# Reshaping a Helical Minibinder Against a Putative ACR Protein

A tryptophan in a loop offered a broad aromatic surface at one end of the binding site on the target, a putative ACR protein from Alphaproteobacteria. The rest of the site ran across nonpolar helical side chains to an acidic stretch of loop and strand.

Target sequence: MGERVHLDLRVSAQTVITGQPLHLDVCFTESELRSLCDRFSFVDLDGLKGKLILRQLANECWALKGHLEGQVTQACVVSGKPVISPLVIELEERFVRAFSDQTEIDAMDVDVDLLVDGDIPVGESLAQWIGVCAPAWPRAADVPVLEEPEPAEAENHPFAKLSELKK

Starting minibinder, 67 residues long: MTEEEILREFRRESSRIYKKYPEKMLQLAREGKASEEAVERLKKEMLRAFRLNRYRMDIAMKKLRAQ

Predicted starting complex, target first:
Amino acid sequence: MGERVHLDLRVSAQTVITGQPLHLDVCFTESELRSLCDRFSFVDLDGLKGKLILRQLANECWALKGHLEGQVTQACVVSGKPVISPLVIELEERFVRAFSDQTEIDAMDVDVDLLVDGDIPVGESLAQWIGVCAPAWPRAADVPVLEEPEPAEAENHPFAKLSELKK
Amino acid sequence: MTEEEILREFRRESSRIYKKYPEKMLQLAREGKASEEAVERLKKEMLRAFRLNRYRMDIAMKKLRAQ
């Protein structure tokens, strides 16, 4: 049985030692799901569950890997109507205590992040992956494909001027 | 800066990031340039932006506590 992941979960890196991976179960409460929806402007986030494994890969290097599945409801980018999409996340991220000269190039690598006061920020890492993996342009099934947004003064872009046709 | 102000700024910047990058991805799609590689690159940039926002918040909180 794994420990439950909550959005504030931080795991002390020194407790995650080689050969003893920590197994985590993702099962958010309604309050946590609402918090994610508020943060990322989802209409709803349903059935989100999965498993993570946290392990030490080497001295001063830890990895978080996992698979999550669920459903996300977002406003259609064209019509504003609710669109339900599958949410499938394959998370893999490494954590280090500090970047060195050799890892300065690696500091721009999305696969490597920093500990927070010696802790692995599991909950926040998961929230970030949820935000990134949600569909970028949710589209209602009955919206024609030919209606991909025109490349001009595109609705909703601030520097593309105000779009009076925005929903 | 108070703790509440630091958290408010963190949340505000998080909201800005999640709106900015989907808009960029949508713009690529409009231009016919939304390849799988280009979308993945923007997702990676979005993750990096979230991390930088967290780092800034952590630094601000440490300064507040050190007073």

All structures and binding outcomes described here were computed rather than measured.

The binder's first helix initially lay against target F40, A136 and W137. Its second helix covered target V132 and presented basic side chains to target E93, D113 and D117. Each variant was made from the best design so far, and every change refers to a binder position.

## E to W at position 31

Binder E31, in the first helix, had no steady contact with the target. With tryptophan installed, the design was predicted to be an inferior binder and was set aside. It adopted no reliable bound arrangement, a result the original contacts did not explain.

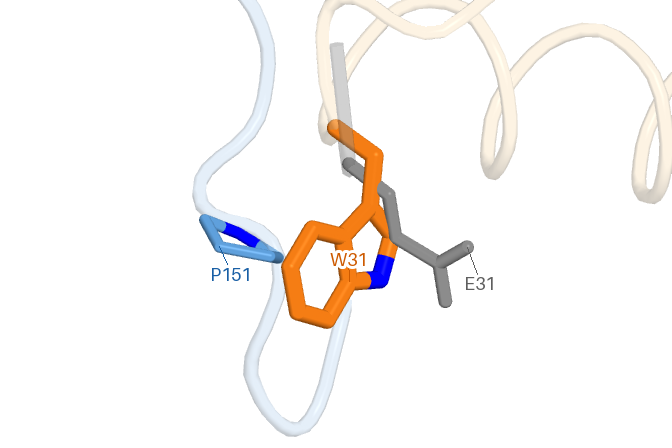
E to W at position 31 is overlaid on the earlier pose near target P151, with the old side chain gray, the new one orange and the target blue. The close-ups each come from a single predicted structure, whose polar contacts are dashed; a bond that most other predictions lack is treated as absent in the text.

## F to M at position 50, D to Y at 58 and K to L at 62

In the second helix, binder F50 rested against target F40, Q128 and V132. Binder D58 grazed target R10 and V116, and binder K62 formed a salt bridge with target D117. With these changes, the modelled binder held the target less firmly, and none was kept. Its placement was uncertain. Losing either the aromatic ring or the charge pair could have contributed.

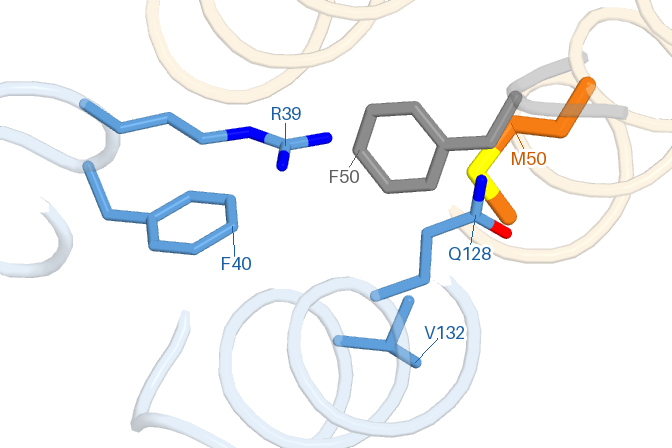
F to M at position 50 is shown with target R39, F40, Q128 and V132.

## L to F at position 47, R to K at 48 and D to N at 58

Binder L47 nestled against target Q128, W129 and V132, while binder R48 hydrogen-bonded to the backbone of target M108. Binder D58 lightly touched target R10 and V116. The variant's computed interface was worse than that of the best design so far, so it was dropped. No clear binding geometry emerged. Phenylalanine may have crowded the leucine's site, or lysine may have missed the backbone bond.

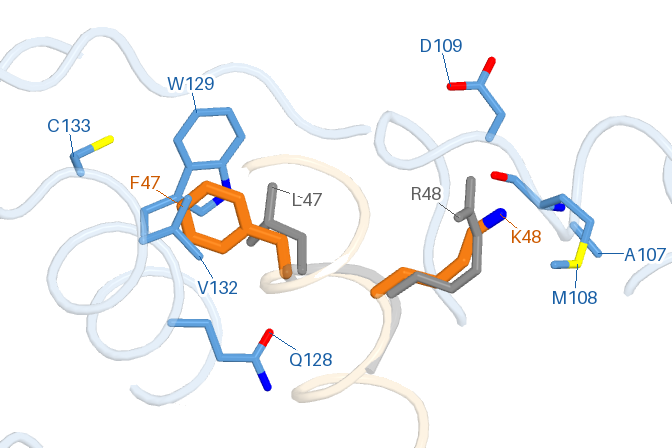
L to F at position 47 and R to K at 48 are overlaid on the earlier pose beside target M108, Q128, W129 and V132.

## L to I at position 26

Binder L26, in the first helix, leaned on target W137. Predicted affinity went down with isoleucine, and leucine stayed. The variant could not be placed reliably. Isoleucine branches closer to the backbone, which may have suited the helix or the tryptophan surface less well.

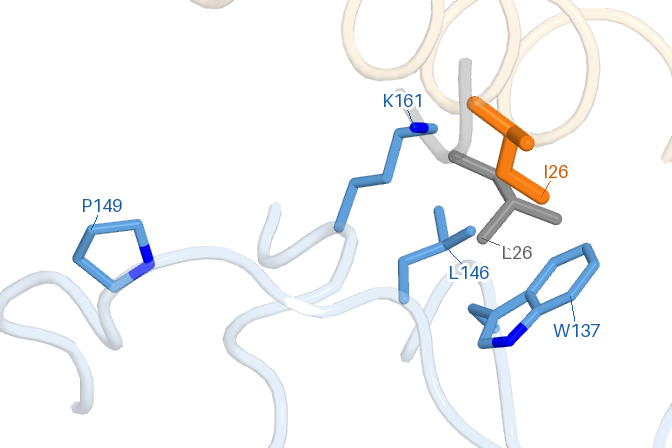
L to I at position 26 appears with target W137, L146, P149 and K161.

## R to H at position 48

Binder R48 lay along target M108 and hydrogen-bonded to its backbone. The histidine variant had lower predicted affinity than the best design so far and was discarded. Its contacts were unresolved, but histidine, being shorter and mostly uncharged, probably replaced neither arginine's reach nor its attraction to this acidic region.

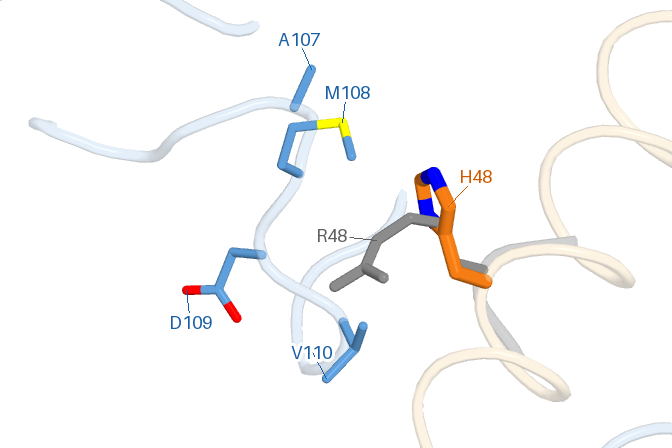
R to H at position 48 is shown beside target A107, M108, D109 and V110.

## S to G at position 14, R to I at 54 and Y to E at 55

Binder S14 brushed target R39. Binder R54 formed a salt bridge with target D113 and a hydrogen bond to the target L114 backbone, and binder Y55 also engaged both residues. For binding, the combination was predicted to be detrimental and was not retained. No dependable pose was found. Removing a positive charge and adding a negative one near target D113 plausibly hurt, and glycine may have loosened the first helix.

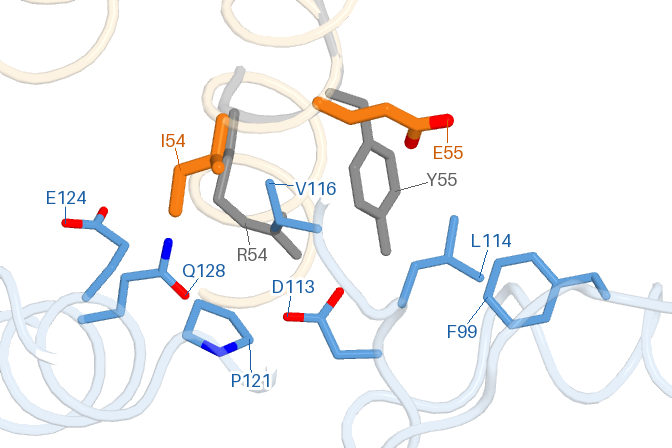
R to I at position 54 and Y to E at 55 are overlaid on the earlier pose near target D113, L114, V116 and E124.

## A to W at position 34

Binder A34 sat in the loop between the helices, without steady target contact. With tryptophan installed, the design was expected to be a roughly equivalent binder, so alanine remained. The new ring also found no steady partner, which may explain its tolerance. Elsewhere, binder S14 gained a hydrogen bond to target R39, and binder F50 met target G131.

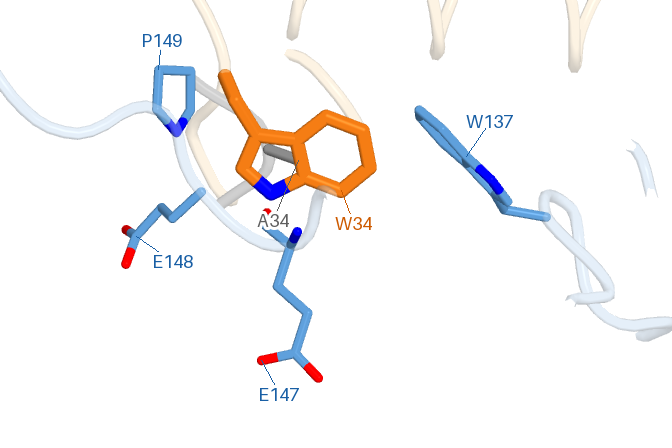
A to W at position 34 appears with target W137, E147, E148 and P149.

## E to R at position 23

Binder E23, in the first helix, made no lasting target contact. With arginine, the modelled binder held the target less firmly, and the starting design stood. The bound arrangement was uncertain, and the contacts offered no explanation.

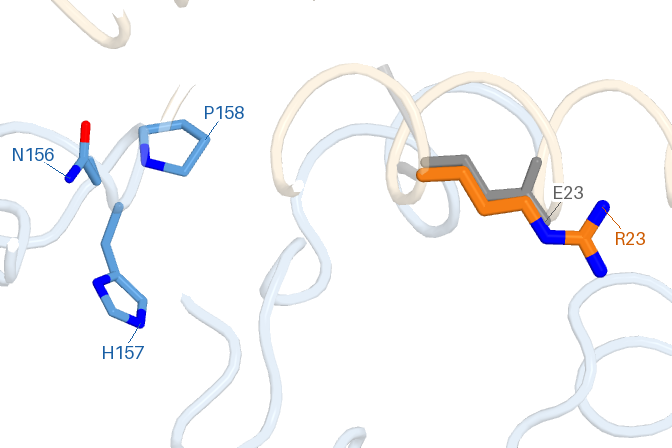
E to R at position 23 is shown near target N156, H157 and P158.

## Y to V at position 18

Binder Y18, in the first helix, rested on target F40. With valine, the computed interface was better than that of the best design so far, and the change was carried forward. Valine still touched target F40, but the binder shifted. The smaller side chain may have let the helix settle more comfortably while preserving the nonpolar contact.

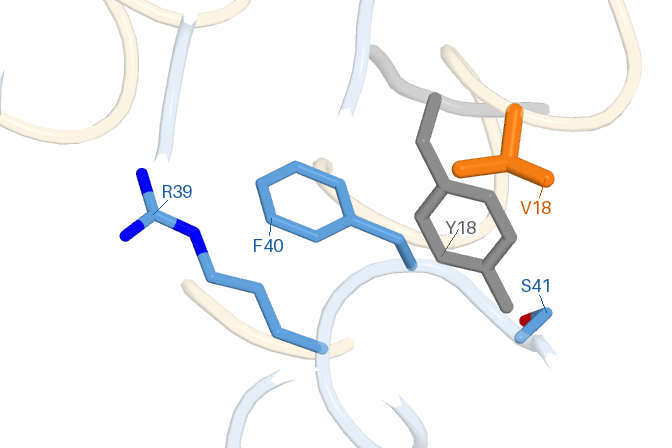
Y to V at position 18 is shown with target R39, F40 and S41.

## M to V at position 25, A to F at 29 and F to W at 50

Binder M25 touched target A136 and W137, binder A29 touched the same tryptophan, and binder F50 lay against target F40, Q128 and V132. Predicted affinity fell sharply, and all three changes were dropped. The variant had no well-defined placement. Two enlarged side chains may have overfilled the interface, although no single change could be blamed.

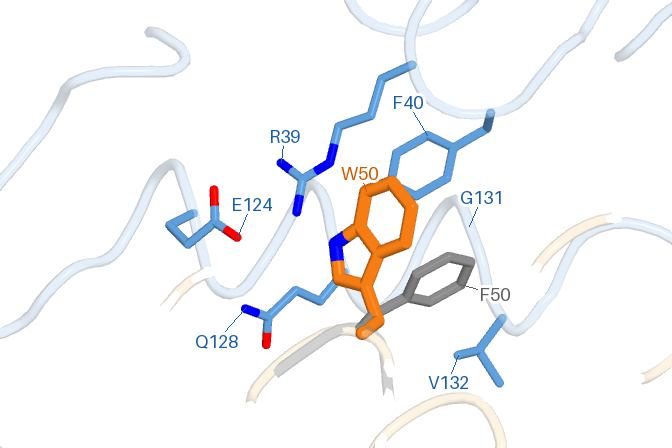
F to W at position 50 is overlaid on the earlier pose among target F40, Q128, G131 and V132.

## R to Q at position 48

In the best design so far, binder R48 only skimmed target M108 and V110. The glutamine variant had lower predicted affinity, so arginine stayed. Glutamine settled against target M108, but binder L26, R54 and K62 lost contacts with target W137, E124 and D117, respectively. These distant losses, or the missing positive charge, may have outweighed the local gain.

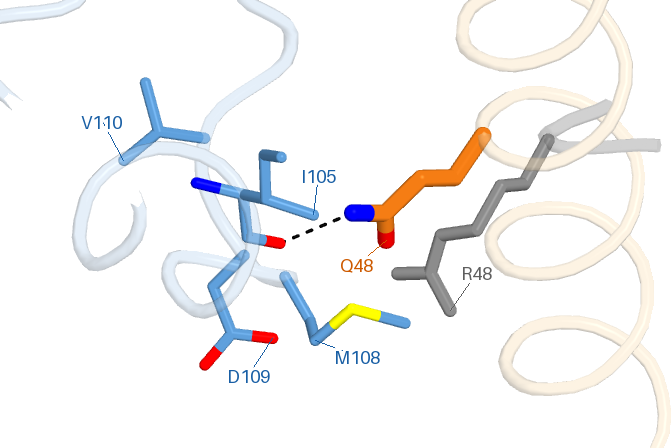
R to Q at position 48 appears beside target I105, M108, D109 and V110.

## L to P at position 47, R to E at 48 and K to I at 62

Binder L47 fitted against target Q128, W129 and V132, binder R48 grazed target M108 and V110, and binder K62 paired with target D117. As far as binding went, the set was predicted to be severely detrimental and was rejected. No reliable complex emerged. Proline probably disrupted the second helix, while the other changes made it less positive opposite an acidic surface.

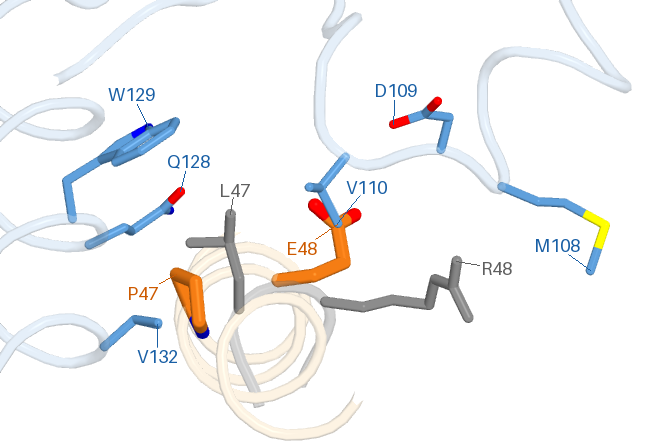
L to P at position 47 and R to E at 48 are overlaid on the earlier pose near target M108, D109, W129 and V132.

## R to K at position 30

Binder R30, in the first helix, made glancing contact with target L146. With lysine installed, the design was predicted to bind about equally well, and arginine was retained. Lysine had no steady target partner, suggesting that the original contact contributed little.

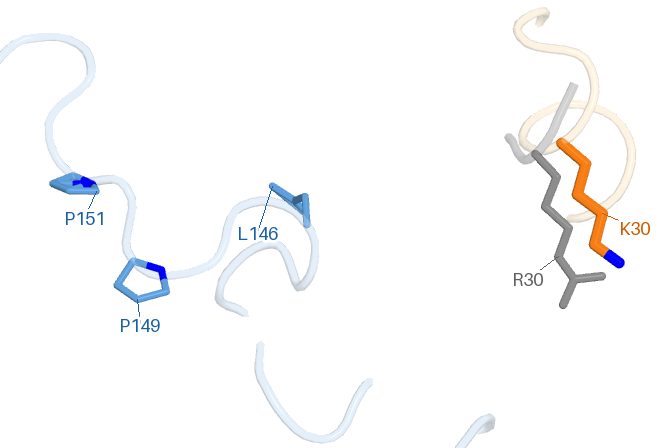
R to K at position 30 is shown with target L146, P149 and P151.

## M to L at position 46

Binder M46, in the second helix, pressed against target V132. With leucine, the modelled binder held the target less firmly, so methionine stayed. Leucine scarcely reached that valine, and the binder shifted, its Y55 gaining hydrogen bonds to target D113 and the target L114 backbone. These apparently did not compensate for losing methionine's longer, more flexible reach.

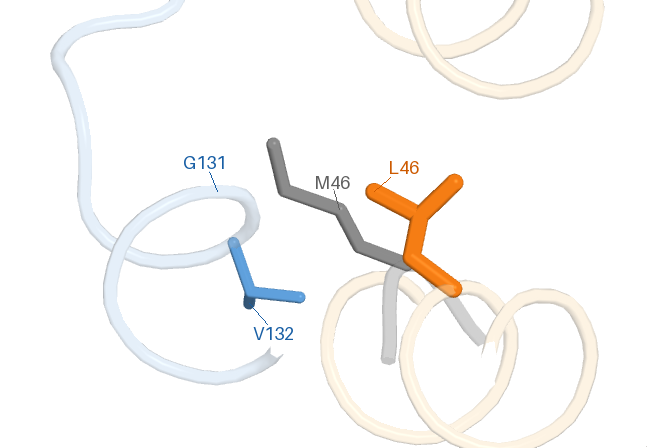
M to L at position 46 appears beside target G131 and V132.

## R to F at position 54

Binder R54 now formed a salt bridge with target E124, although it also lay near the like charges of target R10 and R39. With phenylalanine, the computed interface was far worse than that of the best design so far, and the change was discarded. Its geometry was unresolved. A nonpolar ring probably suited this charged neighborhood poorly, even though it removed some repulsion.

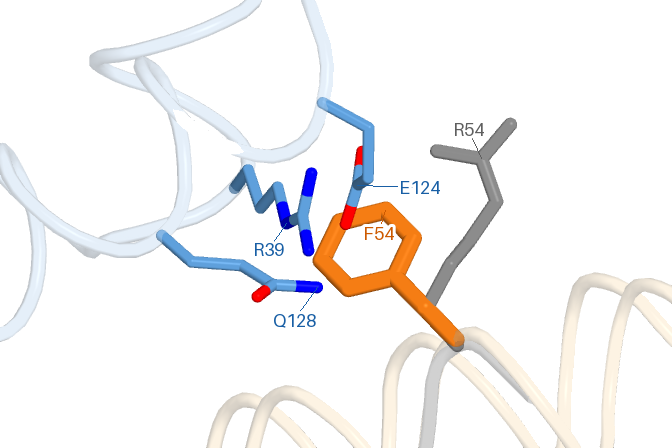
R to F at position 54 is overlaid on the earlier pose with target R39, E124 and Q128.

## V to N at position 18

Binder V18 sat against target F40. Predicted affinity went up with asparagine, and this variant became the best design so far. Asparagine kept that contact and added a hydrogen bond to the backbone of target R39. It may have combined the compactness of valine with a useful polar group.

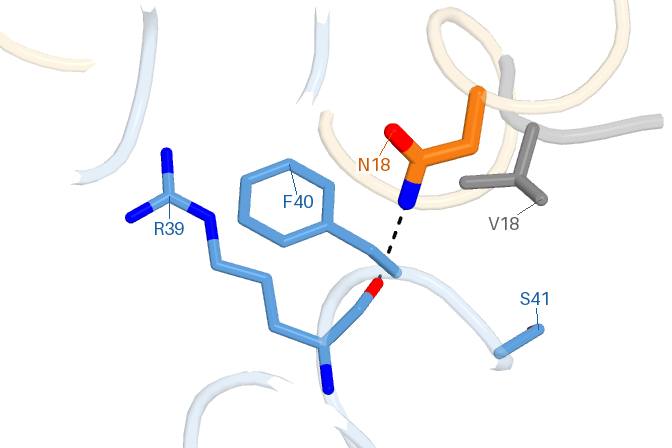
V to N at position 18 is shown with target R39, F40 and S41.

## P to M at position 22, A to E at 29 and K to R at 44

Binder P22 and A29 touched target A136 and W137, respectively, while binder K44 formed a salt bridge with target D111. The variant's predicted affinity was far higher than that of the best design so far, and all three changes were carried forward.

Binder M22 and E29 kept their predecessors' partners, whereas binder R44 had no steady contact. Binder F10, S14 and L26 gained contacts with target E124, R39 and V77, respectively. Binder N18 and R48 lost hydrogen bonds to the target backbone, and binder M25 left target W137. Replacing proline may have relaxed the first helix, but the three contributions could not be separated.

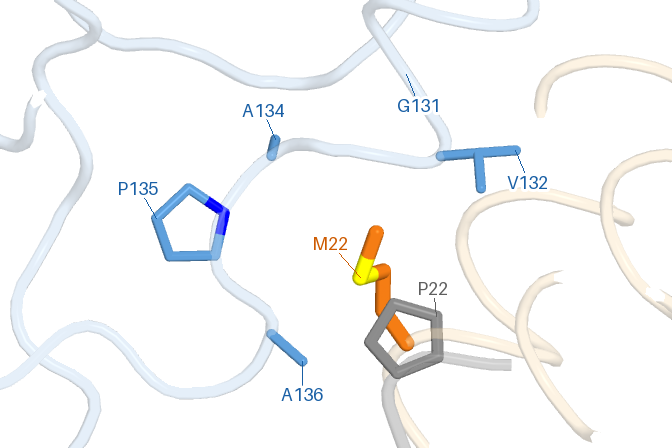
P to M at position 22 appears with target V132, A134, P135 and A136.

## K to A at position 62

Binder K62 now lay against target V116. For binding, alanine was predicted to be strongly detrimental, and lysine was kept. Alanine made no steady contact, and the binder shifted. Binder M22, R48 and R54 lost contacts with target A136, D111 and P121, respectively, despite gains that included a salt bridge from binder R51 to target D113. Lysine's long side chain may have helped hold the whole binder in register.

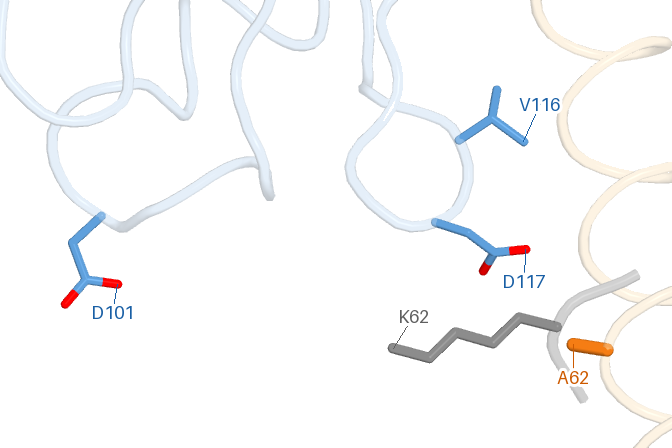
K to A at position 62 is shown near target D101, V116 and D117.

## The resulting design

The best design overall carried Y to N at position 18, P to M at 22, A to E at 29 and K to R at 44. Its predicted binding was far better than that of the starting design, and its interface was modelled with confidence.

Final sequence: MTEEEILREFRRESSRINKKYMEKMLQLEREGKASEEAVERLKREMLRAFRLNRYRMDIAMKKLRAQ

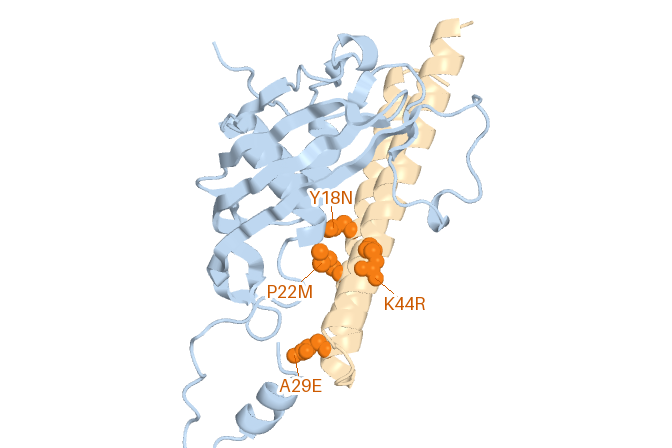
The whole final complex shows the target in pale blue and the binder in pale orange, with side chains that differ from the start as orange spheres.

## What this target wanted from a binder

The predictions favored a nonpolar center, with binder M46, L47 and F50 gathered around target V132. Methionine outperformed leucine at position 46, whereas support for leucine at 47 and phenylalanine at 50 came only from combined changes.

Toward the acidic side, they favored long, basic side chains. Binder R48, R51 and R54 paired with target D111, E93 and D113, respectively, while binder Y55, I59 and K62 covered target V116 and binder D58 paired with target R10. Single changes supported arginine at 48 and 54 and lysine at 62.

In the first helix, the predictions favored a compact residue at 18 beside target F40, preferably asparagine, and leucine over isoleucine at 26. Binder M22 and E29, facing target A136 and W137, were favored as a set with binder R44. The changes to avoid were those that removed the basic side chains at 48, 54 or 62 and, less certainly, those that put extra bulk or proline into the nonpolar center. Replacing binder E23 with arginine or E31 with tryptophan also lowered predicted binding, so a position without target contacts was not necessarily free to change.